Designing a minibinder against a bacterial tRNA methyltransferase

A proline at the start of a helix marks this site on the bacterial tRNA (cytidine(34)-2'-O)-methyltransferase, which also takes in several loops and a basic stretch of another helix. Every structure and binding effect described here is a computer prediction, and none is a measurement.

Target sequence: MIHIILYEPEIPQNTGALIRLSANMGAHLHLIQPYAFDLSEKKVRRAGLDYAELANLKEHASLEACLETIKPNRVFALTTKTERYYTEPVFENGDAFLFGPETRGLPKDVIESVPEDQRLTIPMIPGGRSLNLANAVSVMAYEAWRQLGFDMNL

Starting minibinder: QKSSNMSKEEMKELVKELFENFEELKEFAIEAYENGESLDDETIKELEELADQLWNQIEYFSDEGEYELALELLNAADFLFDIADYFEENQ

Co-folded model of the target and the binder:
Amino acid sequence: MIHIILYEPEIPQNTGALIRLSANMGAHLHLIQPYAFDLSEKKVRRAGLDYAELANLKEHASLEACLETIKPNRVFALTTKTERYYTEPVFENGDAFLFGPETRGLPKDVIESVPEDQRLTIPMIPGGRSLNLANAVSVMAYEAWRQLGFDMNL
Amino acid sequence: QKSSNMSKEEMKELVKELFENFEELKEFAIEAYENGESLDDETIKELEELADQLWNQIEYFSDEGEYELALELLNAADFLFDIADYFEENQ
Repeated sequence: MIHIILYEPEIPQNTGALIRLSANMGAHLHLIQPYAFDLSEKKVRRAGLDYAELANLKEHASLEACLETIKPNRVFALTTKTERYYTEPVFENGDAFLFGPETRGLPKDVIESVPEDQRLTIPMIPGGRSLNLANAVSVMAYEAWRQLGFDMNL
Repeated sequence: QKSSNMSKEEMKELVKELFENFEELKEFAIEAYENGESLDDETIKELEELADQLWNQIEYFSDEGEYELALELLNAADFLFDIADYFEENQ
């Protein structure tokens, strides 16, 4: 299956949407600390998020720790700093997709740690606004799953 | 619901009023905390209701690409939830 990695995510509603997306498609969801929002049971329930769904979420102290744990096949970075479209690679089981924080995107050094042919963008009409994180991940993750034939290997 | 048809500018005006209310309740709650005072249940509920109102706007502005405003809403809502929890647990 695929891995979704959120680098220092900032807005809990986006993370909440992606918890549900990951459960629905059988993807593995990973959060890279630090992030400002609190995932305690009381605050999650107060915010209307399903605390039971957090059990499918894995938190990591750093990107390096995450990659050492999951040992992905490849890491693809979603960034506007490339011309390679998200549809161009042929995706494989165990591929990981890395997304930056909502206000900043991935740091330059993180992007540069990813091979240039593994840096991907989602095309948009000129003058368009950046995609919301949850939307960008959904587009990327479902293209990867489509290429894998919507395999439901659980 | 009529609010589902509000323009972005109308939503920003709503949020401006929420932030004004936030600053007033924040000042009140911080003063009570610093003086070692308790808050009655109605005031704790008011903190939580305003936190919910702020929280409920986050997704709209995140979807609109207004990420800094979405983060301001988040920080304000979290502050009110945290201080309401403090008073609920410590009096």

That proline is target P12. At the start, the binder's second helix lies along target I11, P12, Q13 and N14. Its third helix runs from the target loops carrying E102, T103 and R129 to N132, past P12, to the basic K42, K43 and R46. All changes are in the binder, and each variant is built on and compared with the running best.

1. With Y67W + F81D + E88K, the variant is expected to be about as strong a binder as the start, which stays the running best. W67 packs more widely against the target loops but loses the tyrosine's hydrogen bond to the target L131 backbone. D81 trades packing on target R46 for salt bridges to K42 and R46, while K88 gives up a bridge to K42. These gains and losses may cancel.

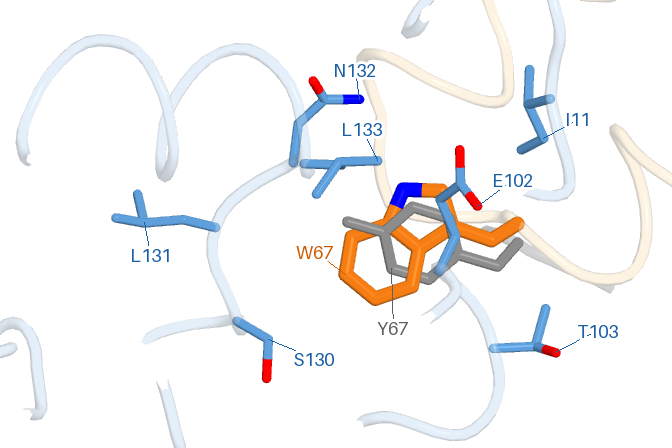
Y67W near target I11, E102, T103 and S130 to L133, with the old side chain gray, the new one orange and target residues blue. Here and below, any dashes link polar atoms that lie close in one sampled model; a bond that most other predictions lack is treated as absent in the text.

2. N21E + S62N + E64M is expected to give a stronger binder and becomes the running best. On helix 2, N62 keeps the packing on target I11 and the hydrogen bond to N14, but drops the one to N132. M64 holds the same backbone bond to target R129, and position 21 makes no lasting contact. Nearby, binder Y67 gains contacts with target S130 and N132, which may help, though no single change can take the credit.

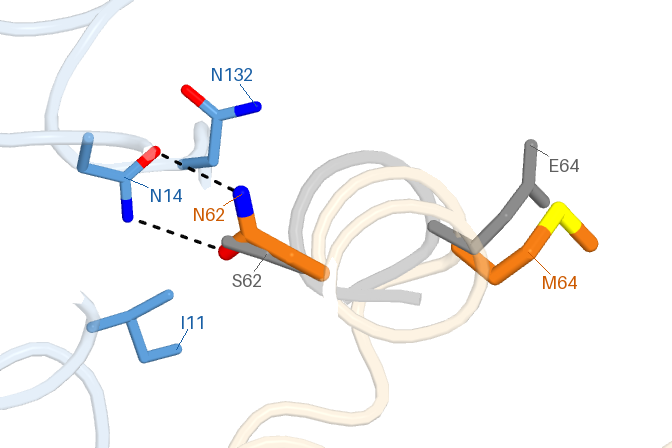
S62N + E64M, shown with target I11, N14 and N132.

3. A weaker binder is expected from M64Q + G65D + L74H, so the running best stands. The variant cannot be placed reliably on the target. Beforehand, M64 and the loop residue G65 lie by target R129, and L74 rests on P12. Losing a flexible glycine or a nonpolar contact could each do harm, and this variant cannot separate them.

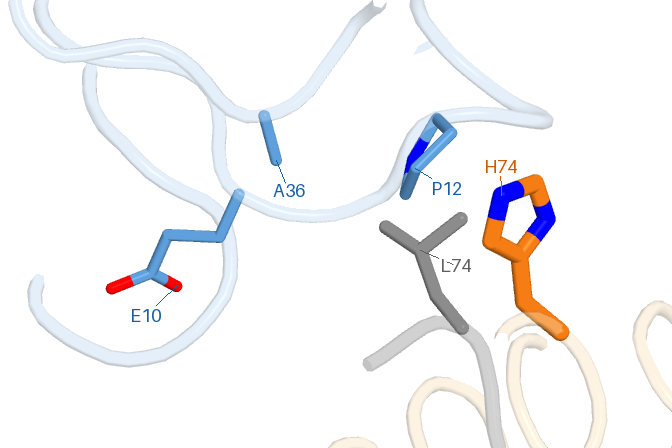
L74H beside target E10, P12 and A36.

4. F81Y is expected to be an equally good binder and is not kept. Either ring on helix 3 lies against target R46, and the added hydroxyl finds no partner on the target.

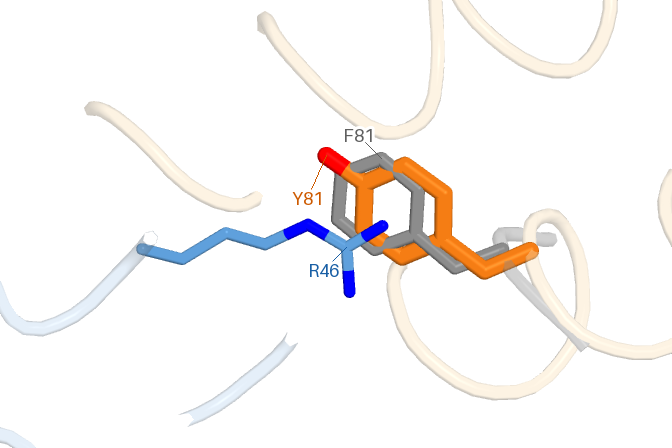
F81Y next to target R46.

5. The W55V + A70K + L74H variant is expected to be a much weaker binder and is dropped. No dependable binding arrangement emerges. In the running best, W55 covers target P12, R46 and A47 and hydrogen bonds to the R46 backbone, which a small valine could hardly replace. The other changes put a charge near target I11 and a polar ring by P12, so all three are suspects.

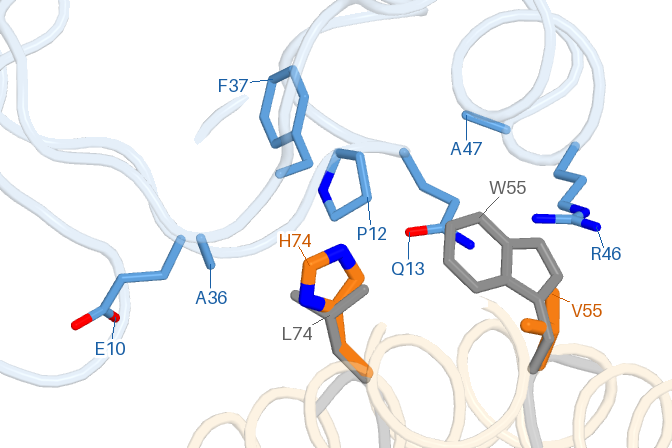
W55V + L74H laid onto the earlier design's pose, with target P12, Q13, R46 and A47 among the residues drawn.

6. L71V + D78Y is expected to be a stronger binder, and both changes carry forward. On helix 3, position 71 moves its contact from target E10 to I11, a natural partner for valine. D78 only grazes target A36, whereas Y78 reaches F37, D38 and K43. The ring plausibly fills unused space while removing an acid near target D38, although neither change is tested alone.

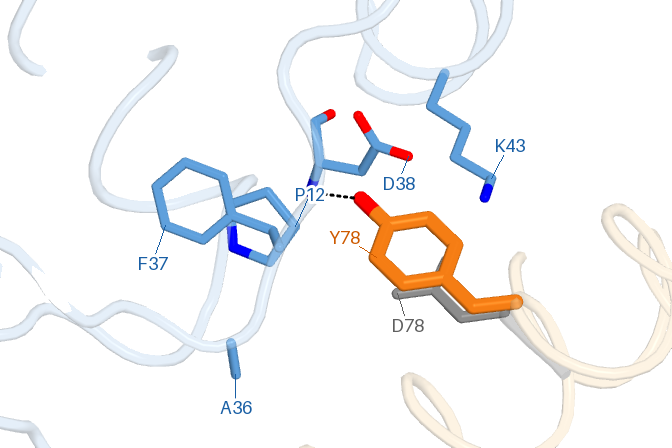
D78Y among target P12, A36, F37, D38 and K43.

7. Y67W, now by itself, is expected to bind about as well as the running best, so tyrosine stays. Y67 packs against target I11, E102, T103 and N132 and hydrogen bonds to the S130 side chain and the backbone of S130, L131 and N132. Tryptophan loses those bonds but adds packing on S130 and L131. Its larger surface seems to make up the difference.

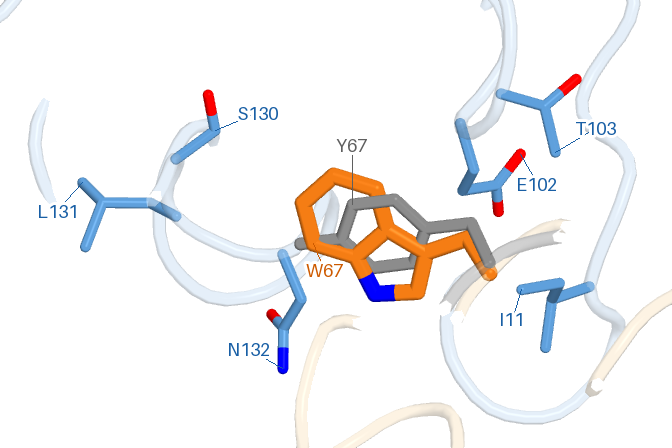
Y67W against target I11, E102, T103, S130, L131 and N132.

8. Combining I58H + E68S + F81Y is expected to make a weaker binder, and the variant is set aside. I58 on helix 2 packs against target Q13, while H58 only brushes I11 and P12. S68 largely loses the glutamate's contact with target T103, and Y81 remains on R46. Since F81Y alone is neutral, the lost packing at 58 or 68 is the likelier cause.

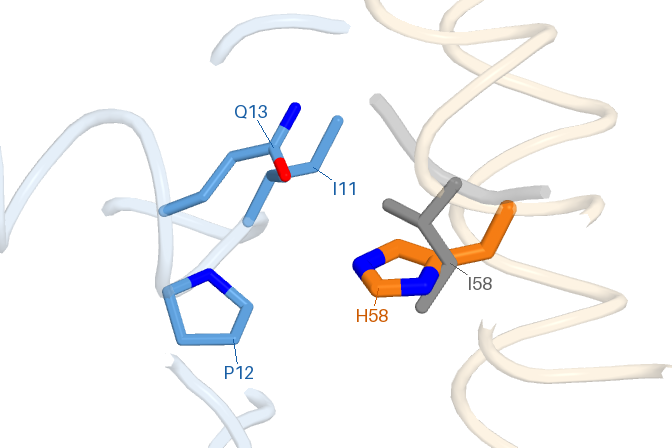
I58H near target I11, P12 and Q13.

9. L74H alone is expected to be a far weaker binder, leaving the running best unchanged. Leucine sits against target P12 and F37, and with histidine there is no trustworthy model of the complex. A flat, polar ring probably suits this nonpolar patch poorly. The same change may well contribute to the losses in variants 3 and 5.

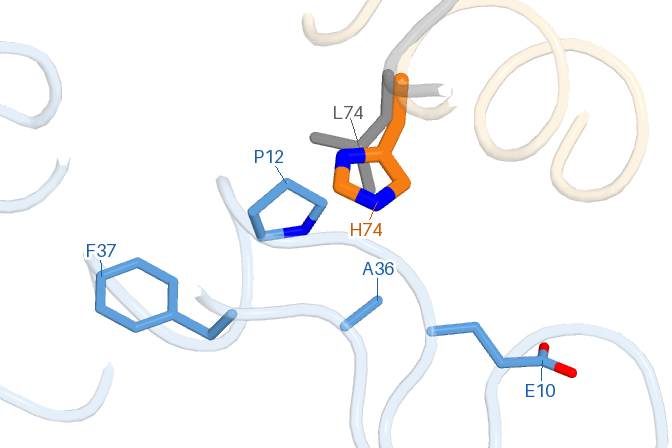
L74H facing target E10, P12, A36 and F37.

10. For Y67I + A70L, the expectation is a much weaker binder, and neither change is kept. The binder no longer settles convincingly on the target. Isoleucine has neither the tyrosine's reach nor its hydroxyl for the target loop at S130 to N132. Leucine may also crowd target I11, which A70 just skims. Either could be responsible.

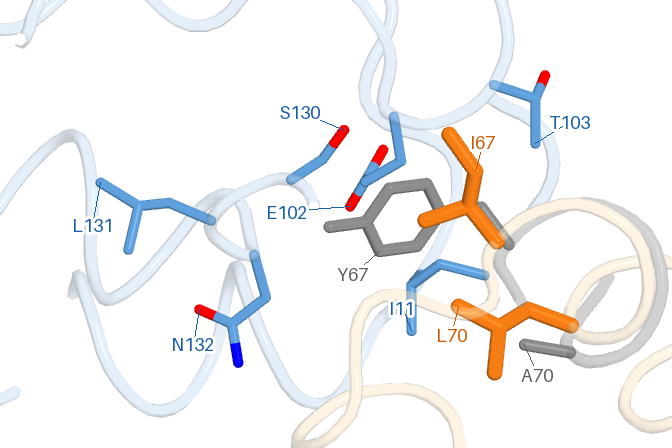
Y67I + A70L with target I11, E102, T103 and S130 to N132.

11. A77E is expected to be a stronger binder and takes over as the running best. Alanine at this helix 3 position has no lasting target contact, but glutamate forms a salt bridge with target R46. Other contacts shift too: binder Y78 gains a hydrogen bond to the target A36 backbone and leaves F37, and binder I58 comes off Q13. The new charge pair is the simplest explanation for the gain.

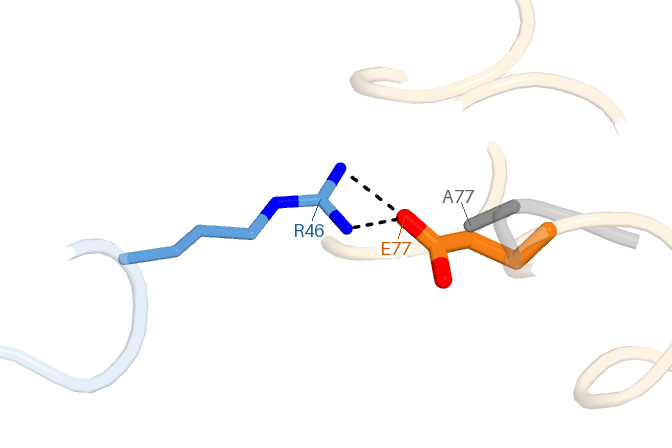
A77E alongside target R46.

12. With F19L + E48D + E59S, a stronger binder is expected, and all three carry forward. E59 on helix 2 hardly reaches target Q13, whereas the short, polar S59 hydrogen bonds to it. Binder I58 also regains its packing on Q13. Positions 19 and 48 make no stable target contact, so serine is the likeliest contributor, but effects on the binder's own fold cannot be excluded.

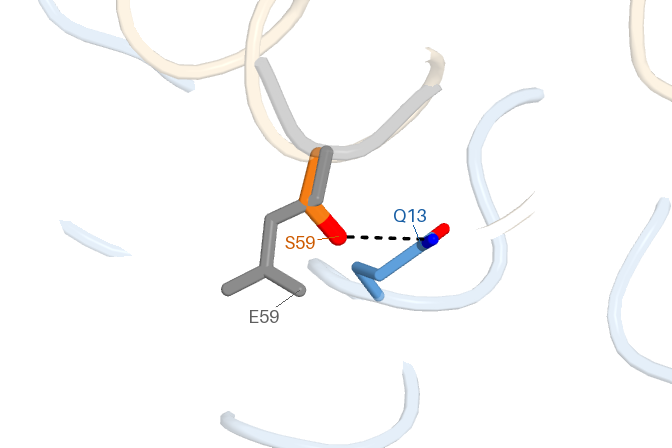
E59S beside target Q13.

13. L74A is expected to be a weaker binder, so leucine remains. Alanine makes only glancing contact with target E10 and P12, and binder Y67 and Y78 each lose a hydrogen bond. Taken with the histidine result, this suggests that position 74 needs both nonpolar character and enough bulk to reach the proline.

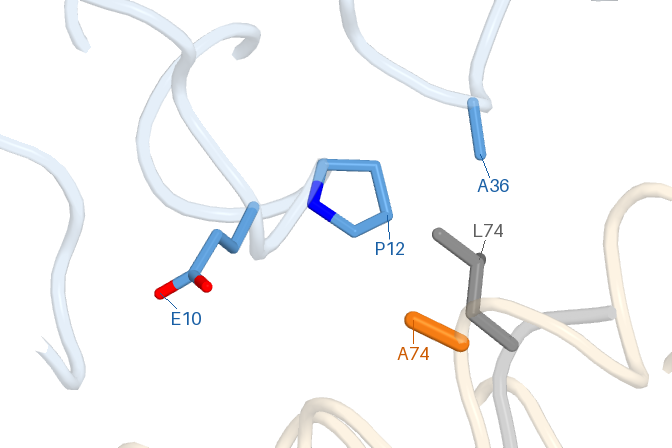
L74A near target E10, P12 and A36.

14. The pair Y67L + D85E is expected to yield a weaker binder and is not adopted. L67 still touches target E102, S130 and N132, but loses I11, T103 and all the tyrosine's hydrogen bonds. E85 keeps the aspartate's packing and salt bridge with target K42. That points to position 67, where leucine probably lacks the surface that lets tryptophan compensate.

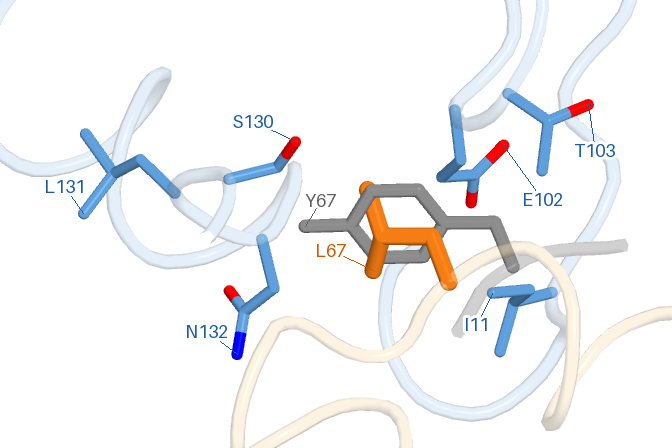
Y67L among target I11, E102, T103, S130, L131 and N132.

15. I58T + E88K is expected to be a far weaker binder, and the running best holds. The smaller threonine gives up the packing on target Q13, only grazing it and I11. Position 88 has no lasting target contact before or after, though lysine makes the end of helix 3 less acidic near the target's basic patch. The contacts do not fully explain so large a drop.

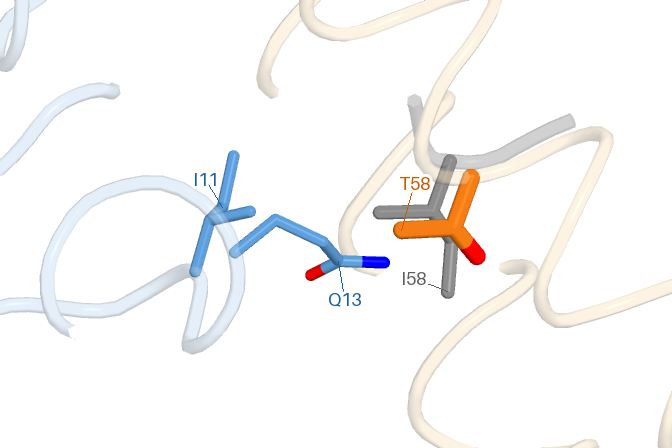
I58T next to target I11 and Q13.

16. From I58T + Y67W + F81D, a weaker binder is expected, and it is not kept. T58 again falls short of target Q13, and W67 trades hydrogen bonds for packing. D81 replaces the ring's packing on target K42, K43 and R46 with salt bridges to all three. The latter two changes appear in the neutral variant 1, which makes I58T the leading suspect, though the background differs.

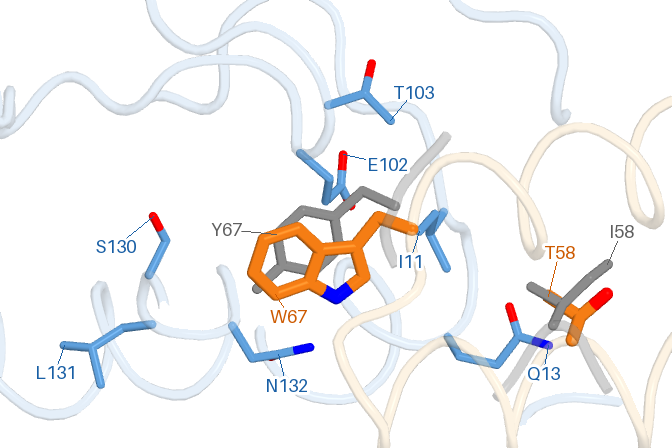
I58T + Y67W with target I11, Q13, E102, T103 and S130 to N132.

The overall best is variant 12, which carries F19L + N21E + E48D + E59S + S62N + E64M + L71V + A77E + D78Y. It is expected to be a far stronger binder than the start, and its interface is modelled with confidence.

Final sequence: QKSSNMSKEEMKELVKELLEEFEELKEFAIEAYENGESLDDETIKELDELADQLWNQISYFNDMGEYELAVELLNAEYFLFDIADYFEENQ

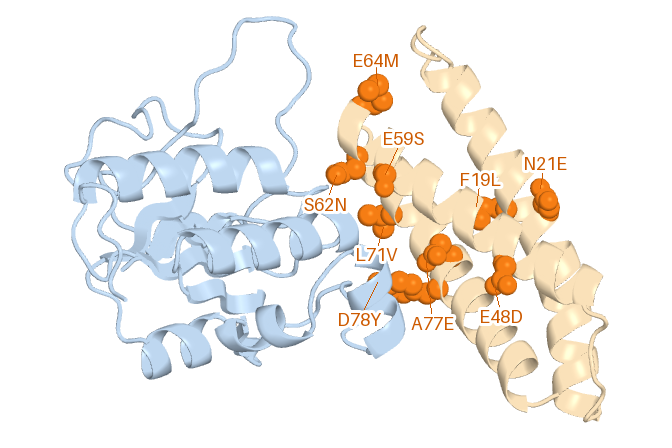
The final complex, with the target pale blue, the binder pale orange and side chains that differ from the start as orange spheres.

The predictions favor a nonpolar center over target I11 and P12, supplied by binder W55, A70, V71 and L74, with the firmest evidence for leucine at 74. Beside it, they favor isoleucine at 58 against target Q13, and small polar side chains at 59 and 62 that hydrogen bond to Q13 and N14. Position 67 calls for a large aromatic, tyrosine or tryptophan, against the target loop at S130 to N132. Around target K42, K43 and R46, the preferred design pairs rings at binder 78 and 81 with acids at 77, 82, 85 and 89.

The predictions argue most clearly against histidine or alanine at binder 74. On evidence from combined changes only, they also discourage aliphatic residues at 67, histidine or threonine at 58, a small residue at 55 and bulk at 70.